# Nanobody interface review: a HigA antidote protein

The target is a HigA-family addiction module antidote protein from Leptolyngbyaceae, or possibly one domain of it.

Target sequence: MTETRFNHLPLCDRPMPAAEVIKDMYMEDMSGAQLATAIDVSASTVSRMLNGKSALTPELAIKICAHIGGSPAVLMRIETEYRLAIAQLETDTSKIKPRELVTA

Starting nanobody: QVQLAESGGGLVQAGGSLRLSCAASGRTFSILDMGWFRQAPGKERDFVAGIRWRRGSTYYADSVKGRFTITRDNYKNTLYLQMDSLKPEDTAVYYCKGIVIDDERNELEYVWGQGTLVTVSS

Co-folded model of the target and the binder:
Amino acid sequence: MTETRFNHLPLCDRPMPAAEVIKDMYMEDMSGAQLATAIDVSASTVSRMLNGKSALTPELAIKICAHIGGSPAVLMRIETEYRLAIAQLETDTSKIKPRELVTA
Amino acid sequence: QVQLAESGGGLVQAGGSLRLSCAASGRTFSILDMGWFRQAPGKERDFVAGIRWRRGSTYYADSVKGRFTITRDNYKNTLYLQMDSLKPEDTAVYYCKGIVIDDERNELEYVWGQGTLVTVSS
Repeated sequence: MTETRFNHLPLCDRPMPAAEVIKDMYMEDMSGAQLATAIDVSASTVSRMLNGKSALTPELAIKICAHIGGSPAVLMRIETEYRLAIAQLETDTSKIKPRELVTA
Repeated sequence: QVQLAESGGGLVQAGGSLRLSCAASGRTFSILDMGWFRQAPGKERDFVAGIRWRRGSTYYADSVKGRFTITRDNYKNTLYLQMDSLKPEDTAVYYCKGIVIDDERNELEYVWGQGTLVTVSS
């Protein structure tokens, strides 16, 4: 098991998904069902993303931010870094060697 | 750009207490998360405690749980660490770290303070 070395996250065992930011900063007094209706997306799609069952996609980020504000780019950076942090905890690279460059 | 400034470090006897502060300052920004890390000489920087800023939920490294308490003052944009029952192994430079959104640029920033030294003598 490769040790996690994701230095740009402040909390190496508590990565932050974009869903948490969406709920905590942008969904005051709003339910997931209300959000789904407002952006014309199924309640299941929104619920799965908000509950961590699926990743935030760029298309969904754009629709969400169009309704509640914020930046799709920021949300996608947060989600990407979250997904990478989780993957590094679970991905064994100990048998993968860096490619050697041979200069002729 | 957001800046973090730690204070409250010093020399204390084993079993004593200290309270660290970390003030966040800058133009318009929103704090997502803040936490404390520490680095003893010759060792890697280790997580100590963190708080989800808006929700207020806290989390701790096992080595400090029950002895350290993290809190925040949302009005002052200030993070605190109350350290009780201090041990010599708690000796380290303590760093504040934040994840913030720069509201003017819509940019995510990871910010470190400069550190404050805590020395716990036997």

The largely helical site on the target includes the stretch from Pro10 to Met16, an acidic patch (Glu20, Asp24, Glu28), hydrophobic residues (Val21, Met25, Val74, Ile78), and the charged Arg77 and Glu81. Numbering is sequential along each chain and follows no antibody scheme.

All structures and binding effects here are computed predictions, not measurements. Each mutant edits the template, meaning the best nanobody so far.

## CDR3 and the helical face

Lysine 97 to valine, leucine 108 to glutamine and tyrosine 110 to alanine are predicted to be strongly deleterious. In the template, Lys97 touches target Pro10, Leu108 lies against target Arg77 and Ile78, and Tyr110 hydrogen-bonds to target Glu81. The mutant cannot be placed reliably, perhaps because several CDR3 supports change together.

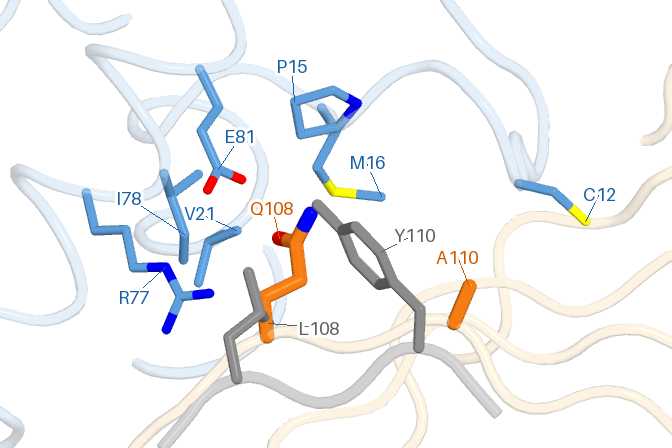
Leucine 108 to glutamine and tyrosine 110 to alanine, with old side chains gray, new ones orange, and target residues including Ile78 and Glu81 blue. The close-ups each come from a single predicted structure, whose polar contacts are dashed; the text counts only contacts that most of the models share.

With leucine 32 to phenylalanine, arginine 54 to tyrosine and asparagine 106 to leucine, the modelled interface deteriorates sharply. Tyrosine cannot reproduce Arg54's salt bridge to target Glu28, but no dependable pose shows what the new residues do.

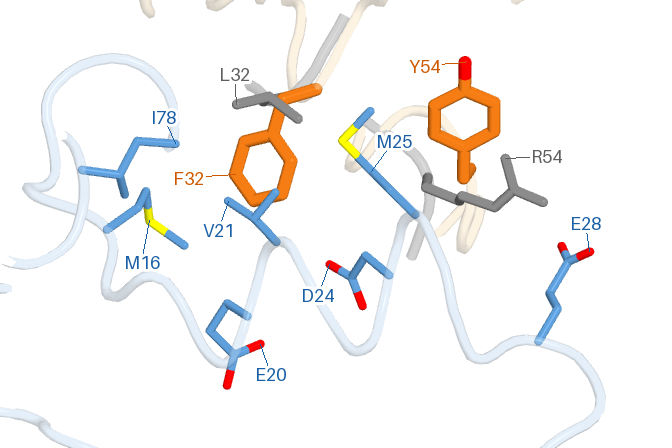
Leucine 32 to phenylalanine and arginine 54 to tyrosine, near target Met25 and Glu28.

Predicted affinity is lower after arginine 55 to lysine, leucine 108 to isoleucine and tyrosine 110 to leucine. Ile108 preserves leucine's contacts, whereas Lys55 loses the salt bridge to target Asp24 and Leu110 the hydrogen bond to target Glu81. These polar losses are the likelier cause.

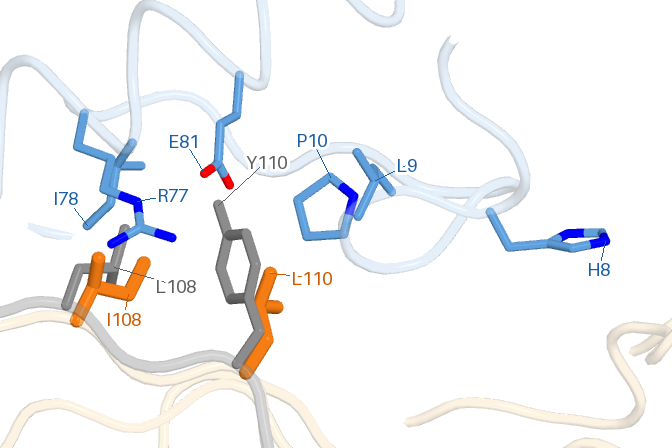
Leucine 108 to isoleucine and tyrosine 110 to leucine, beside target Ile78 and Glu81.

## CDR2 and the acidic patch

Arginine 52 to glutamate, arginine 54 to tyrosine and leucine 108 to valine are predicted to be very harmful. The template's Arg52 pairs with target Glu20 and hydrogen-bonds to the target backbone at Arg14 and Pro15. Glutamate would plausibly repel the acidic patch, although the mutant's placement is uncertain.

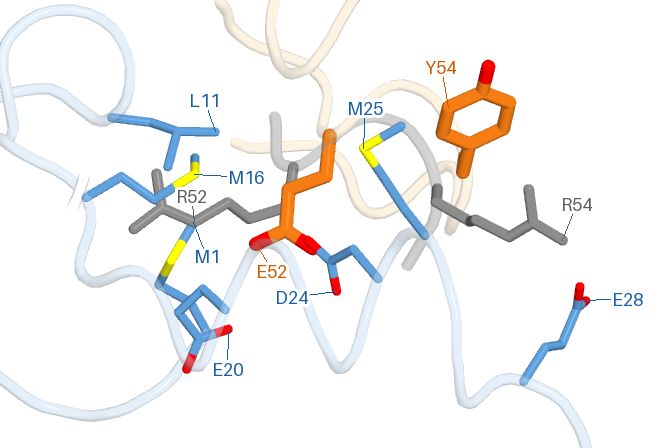
Arginine 52 to glutamate and arginine 54 to tyrosine, with target Glu20, Asp24 and Glu28.

Leucine 32 to valine, arginine 54 to glycine and tyrosine 59 to histidine give much lower predicted affinity. The shorter Val32 keeps target Met16 but no longer reaches Val21 or Met25. Gly54 forfeits the bridge to target Glu28, and position 59 moves from target Arg14 to Leu11.

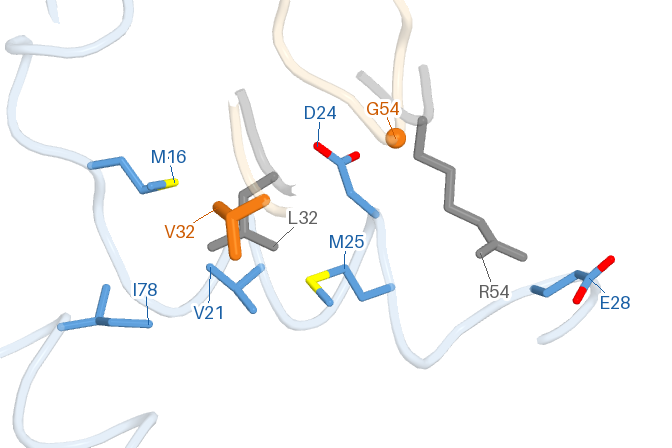
Leucine 32 to valine and arginine 54 to glycine, near target Val21, Met25 and Glu28.

The modelled interface deteriorates severely with leucine 32 to methionine, aspartate 33 to tyrosine and arginine 52 to glycine. No credible pose emerges. Glycine removes Arg52's charged group, and tyrosine may crowd the space beside target Leu11 and Met16.

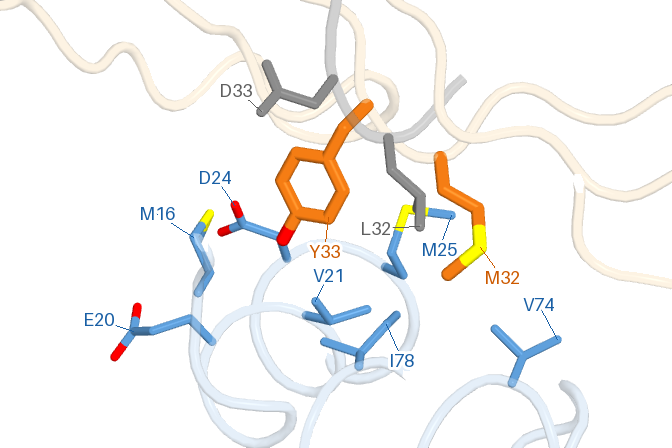
Leucine 32 to methionine and aspartate 33 to tyrosine, beside target Met16 and Val21.

Together, aspartate 33 to glutamate, arginine 52 to glycine and arginine 54 to lysine are predicted to be deleterious. Glu33 still touches target Leu11 and Met16, and Lys54 retains the bridge to target Glu28. Gly52 makes no lasting contact, so it is the main suspect.

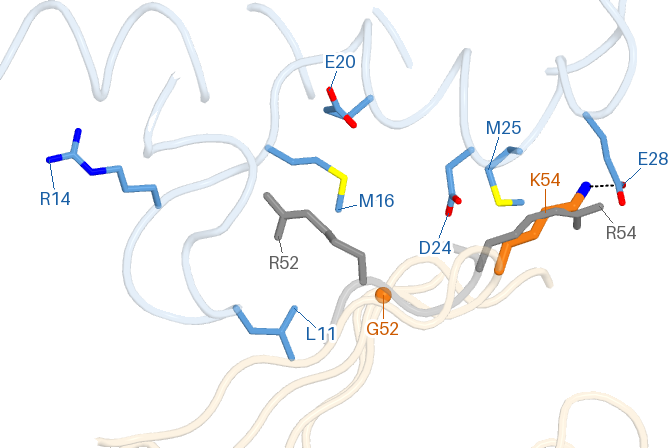
Arginine 54 to lysine and arginine 52 to glycine, with target Glu20 and Glu28.

## The hydrophobic surface and its rim

Predicted affinity is far lower with leucine 32 to lysine, asparagine 106 to aspartate and leucine 108 to phenylalanine. Leu32 sits among target Met16, Val21 and Met25, where burying a charge is probably costly. The mutant's pose is too uncertain to confirm this.

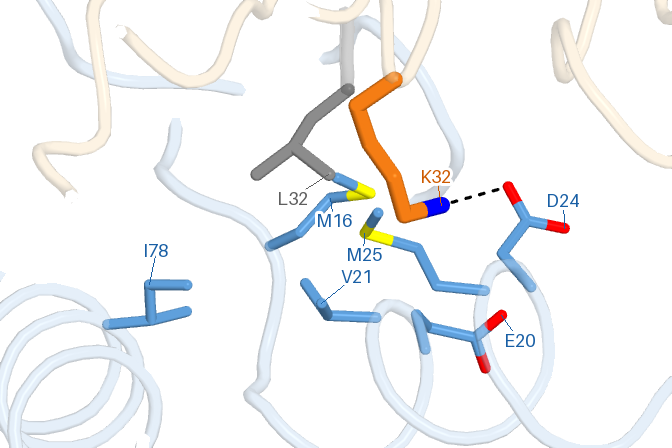
Leucine 32 to lysine, among target Met16, Val21 and Met25.

Arginine 52 to lysine, arginine 54 to glutamine and isoleucine 101 to threonine are predicted to be highly deleterious. The new contacts are unresolved. Lysine may not reproduce arginine's hydrogen bonds, glutamine lacks its charge, and threonine offers target Val74 less hydrophobic surface.

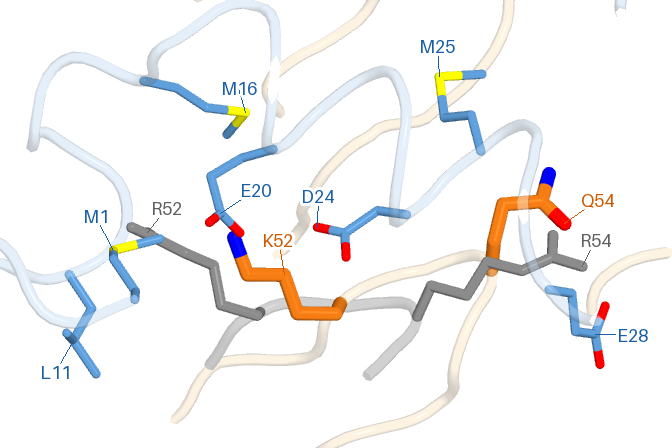
Arginine 52 to lysine and arginine 54 to glutamine, near target Glu20 and Glu28.

After aspartate 33 to asparagine, arginine 55 to isoleucine and tyrosine 110 to tryptophan, the modelled interface deteriorates greatly. Isoleucine cannot form a salt bridge with target Asp24, and tryptophan may fit poorly beside target Glu81, though there is no trustworthy pose to inspect.

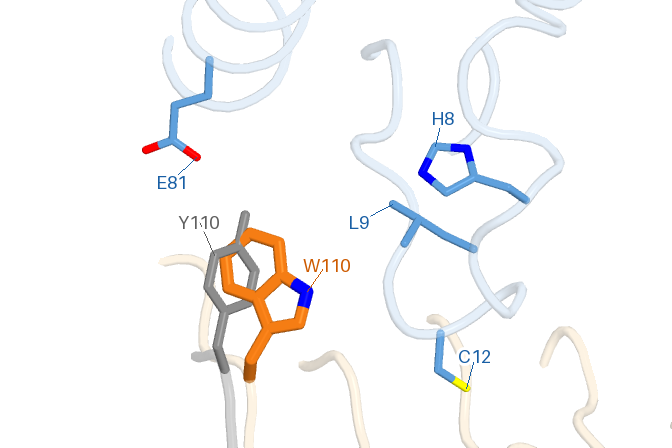
Tyrosine 110 to tryptophan, beside target Cys12 and Glu81.

Combining leucine 32 to phenylalanine, arginine 54 to asparagine and tyrosine 110 to aspartate is predicted to be harmful. The pose shifts and Phe32 reaches further, to target Glu20 and Asp24. That apparently fails to offset losing the bridge to target Glu28, the hydrogen bond to target Glu81, and Arg52's bonds to the target backbone.

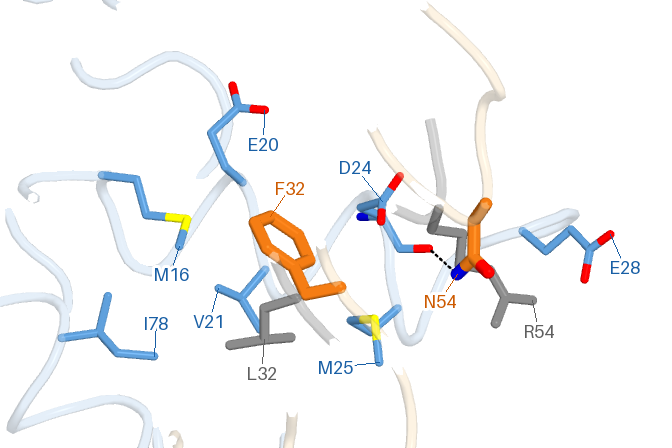
Leucine 32 to phenylalanine and arginine 54 to asparagine, with target Asp24, Met25 and Glu28.

## Around target Leu11 and Cys12

Arginine 54 to glycine, tyrosine 59 to lysine and tyrosine 110 to aspartate are predicted to be roughly neutral, and the starting design remains the template. In a shifted pose, Lys59 meets target Leu11, Asp110 pairs with target Arg14, and binder Asp33 hydrogen-bonds to the backbone of target Cys12. These gains may balance the lost links to target Glu28 and Glu81.

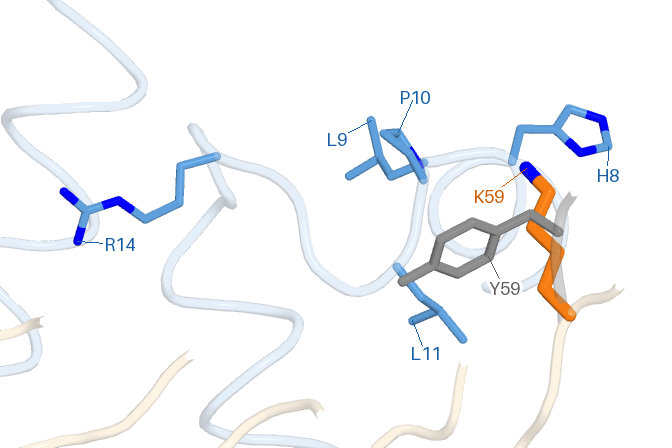
Tyrosine 59 to lysine, near target Leu11 and Arg14.

With aspartate 33 to serine, isoleucine 99 to phenylalanine and tyrosine 110 to arginine, the modelled interface improves, and this mutant becomes the template. Phe99 rests against target Cys12 and Met16, where isoleucine had no stable contact. Arg110 forms a salt bridge with target Glu81 and hydrogen-bonds to the Cys12 backbone, while Ser33 keeps target Leu11. As the pose shifts, binder Arg52 trades its backbone bonds for a bridge to target Asp24. Added packing and charge pairing may both contribute, but no edit is isolated.

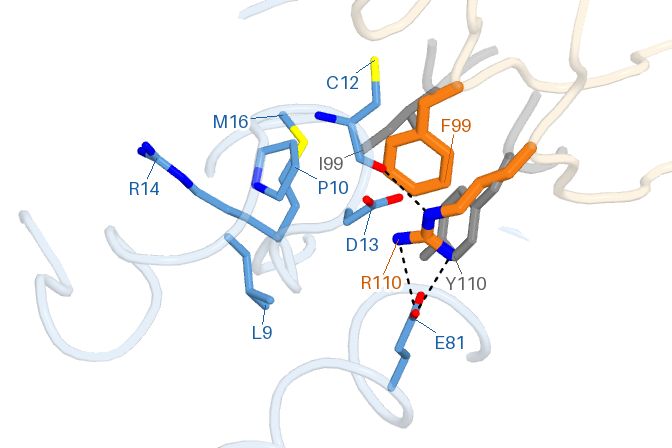
Tyrosine 110 to arginine and isoleucine 99 to phenylalanine, with target Cys12, Met16 and Glu81.

Tyrosine 59 to phenylalanine, isoleucine 101 to leucine and arginine 110 to glycine leave predicted affinity much lower. The complex cannot be modelled with confidence. Losing Arg110's link between target Cys12 and Glu81 is a plausible cause, though altered packing at target Leu11 and Val74 may also matter.

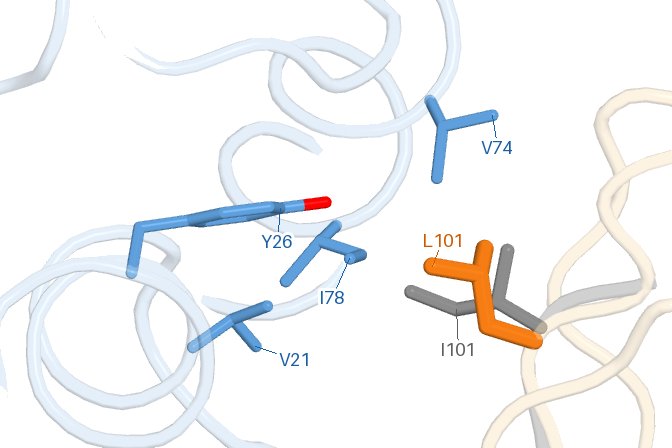
Isoleucine 101 to leucine, beside target Val74 and Ile78.

## CDR1 and CDR2 along target Glu20 to Glu28

Arginine 52 to tryptophan, arginine 54 to tyrosine and leucine 108 to proline are predicted to be severely harmful. Trp52 spreads over target residues including Leu11, Met16 and Glu20, and Tyr54 touches target Met25. Both positions lose their salt bridges, suggesting that aromatic bulk is a poor substitute for charge here.

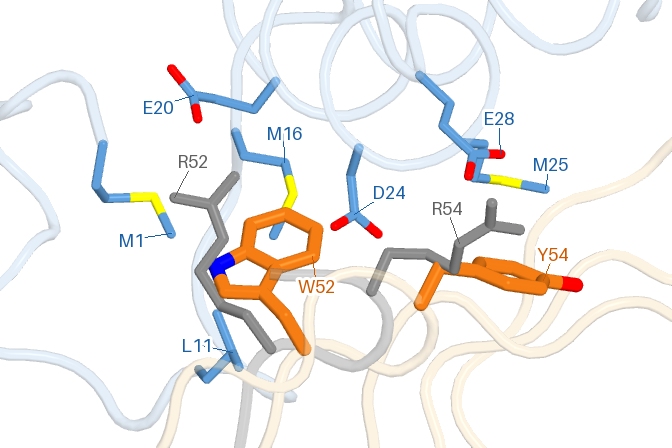
Arginine 52 to tryptophan and arginine 54 to tyrosine, near target Glu20, Asp24 and Met25.

The modelled interface deteriorates badly after glycine 35 to leucine, arginine 52 to tyrosine and isoleucine 101 to threonine. No reliable arrangement is found. Tyrosine cannot keep the bridges to target Glu20 and Asp24, and leucine may be too large where glycine only grazes target Cys12.

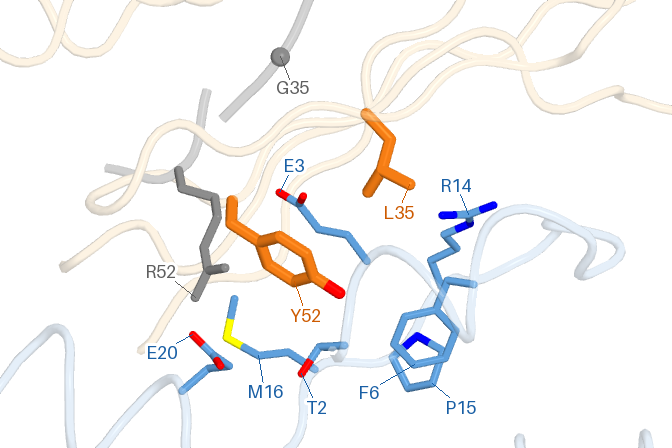
Arginine 52 to tyrosine and glycine 35 to leucine, with target Arg14, Met16 and Glu20.

Serine 30 to phenylalanine, arginine 54 to lysine and aspartate 103 to glutamine are predicted to be beneficial, and all are carried forward. Where serine only brushes target Met25, Phe30 lies against both it and Asp24. Lys54 preserves the bridge to target Glu28, and Gln103 lightly touches target Met25 and Tyr26. The new ring and the removal of a negative charge near an acidic surface could each help.

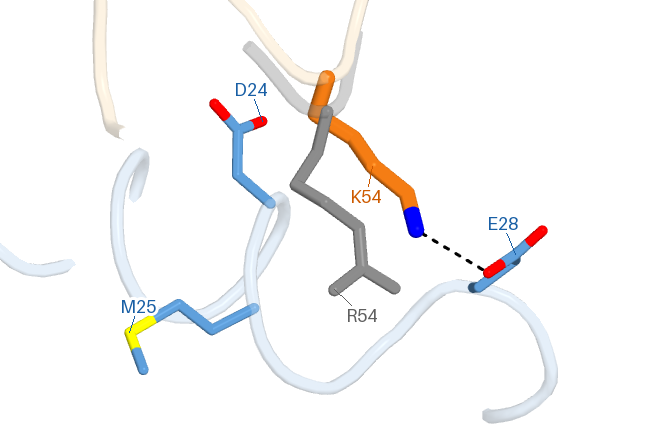
Arginine 54 to lysine, beside target Asp24, Met25 and Glu28.

## The whole interface

The best design carries Phe30, Ser33, Lys54, Phe99, Gln103 and Arg110. Its interface is confidently modelled, and its predicted affinity is far higher than the starting nanobody's.

Final sequence: QVQLAESGGGLVQAGGSLRLSCAASGRTFFILSMGWFRQAPGKERDFVAGIRWKRGSTYYADSVKGRFTITRDNYKNTLYLQMDSLKPEDTAVYYCKGFVIDQERNELERVWGQGTLVTVSS

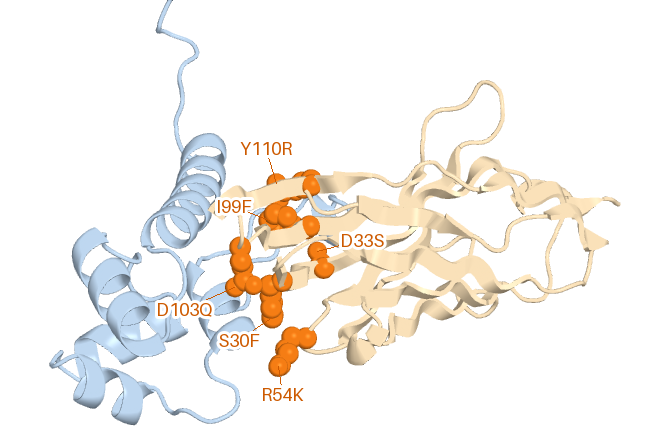
The final complex, with the target pale blue, the binder pale orange, and side chains that differ from the start as orange spheres.

The predictions favor positive binder side chains opposite the target's acids: Arg52 and Arg55 against Glu20 and Asp24, lysine or arginine at 54 against Glu28, and Arg110 against Glu81. Binder Lys97 and Glu107 add bridges to target Asp13 and Arg77, respectively.

They also favor aromatic rings at binder positions 30 and 99, covering target Met25 and Cys12. Aliphatic Leu32, Ile101 and Leu108 meet target Val21, Val74 and Ile78, while binder Phe37, Phe47 and Tyr59 cover target Pro10 and Leu11.

Above all, the predictions argue against replacing binder Arg52, since every mutant that does so fares worse, even with lysine. They also discourage resizing or polarizing the three aliphatic residues, or stripping position 110 of its side chain. Because edits always come in groups, each single-position preference remains an inference.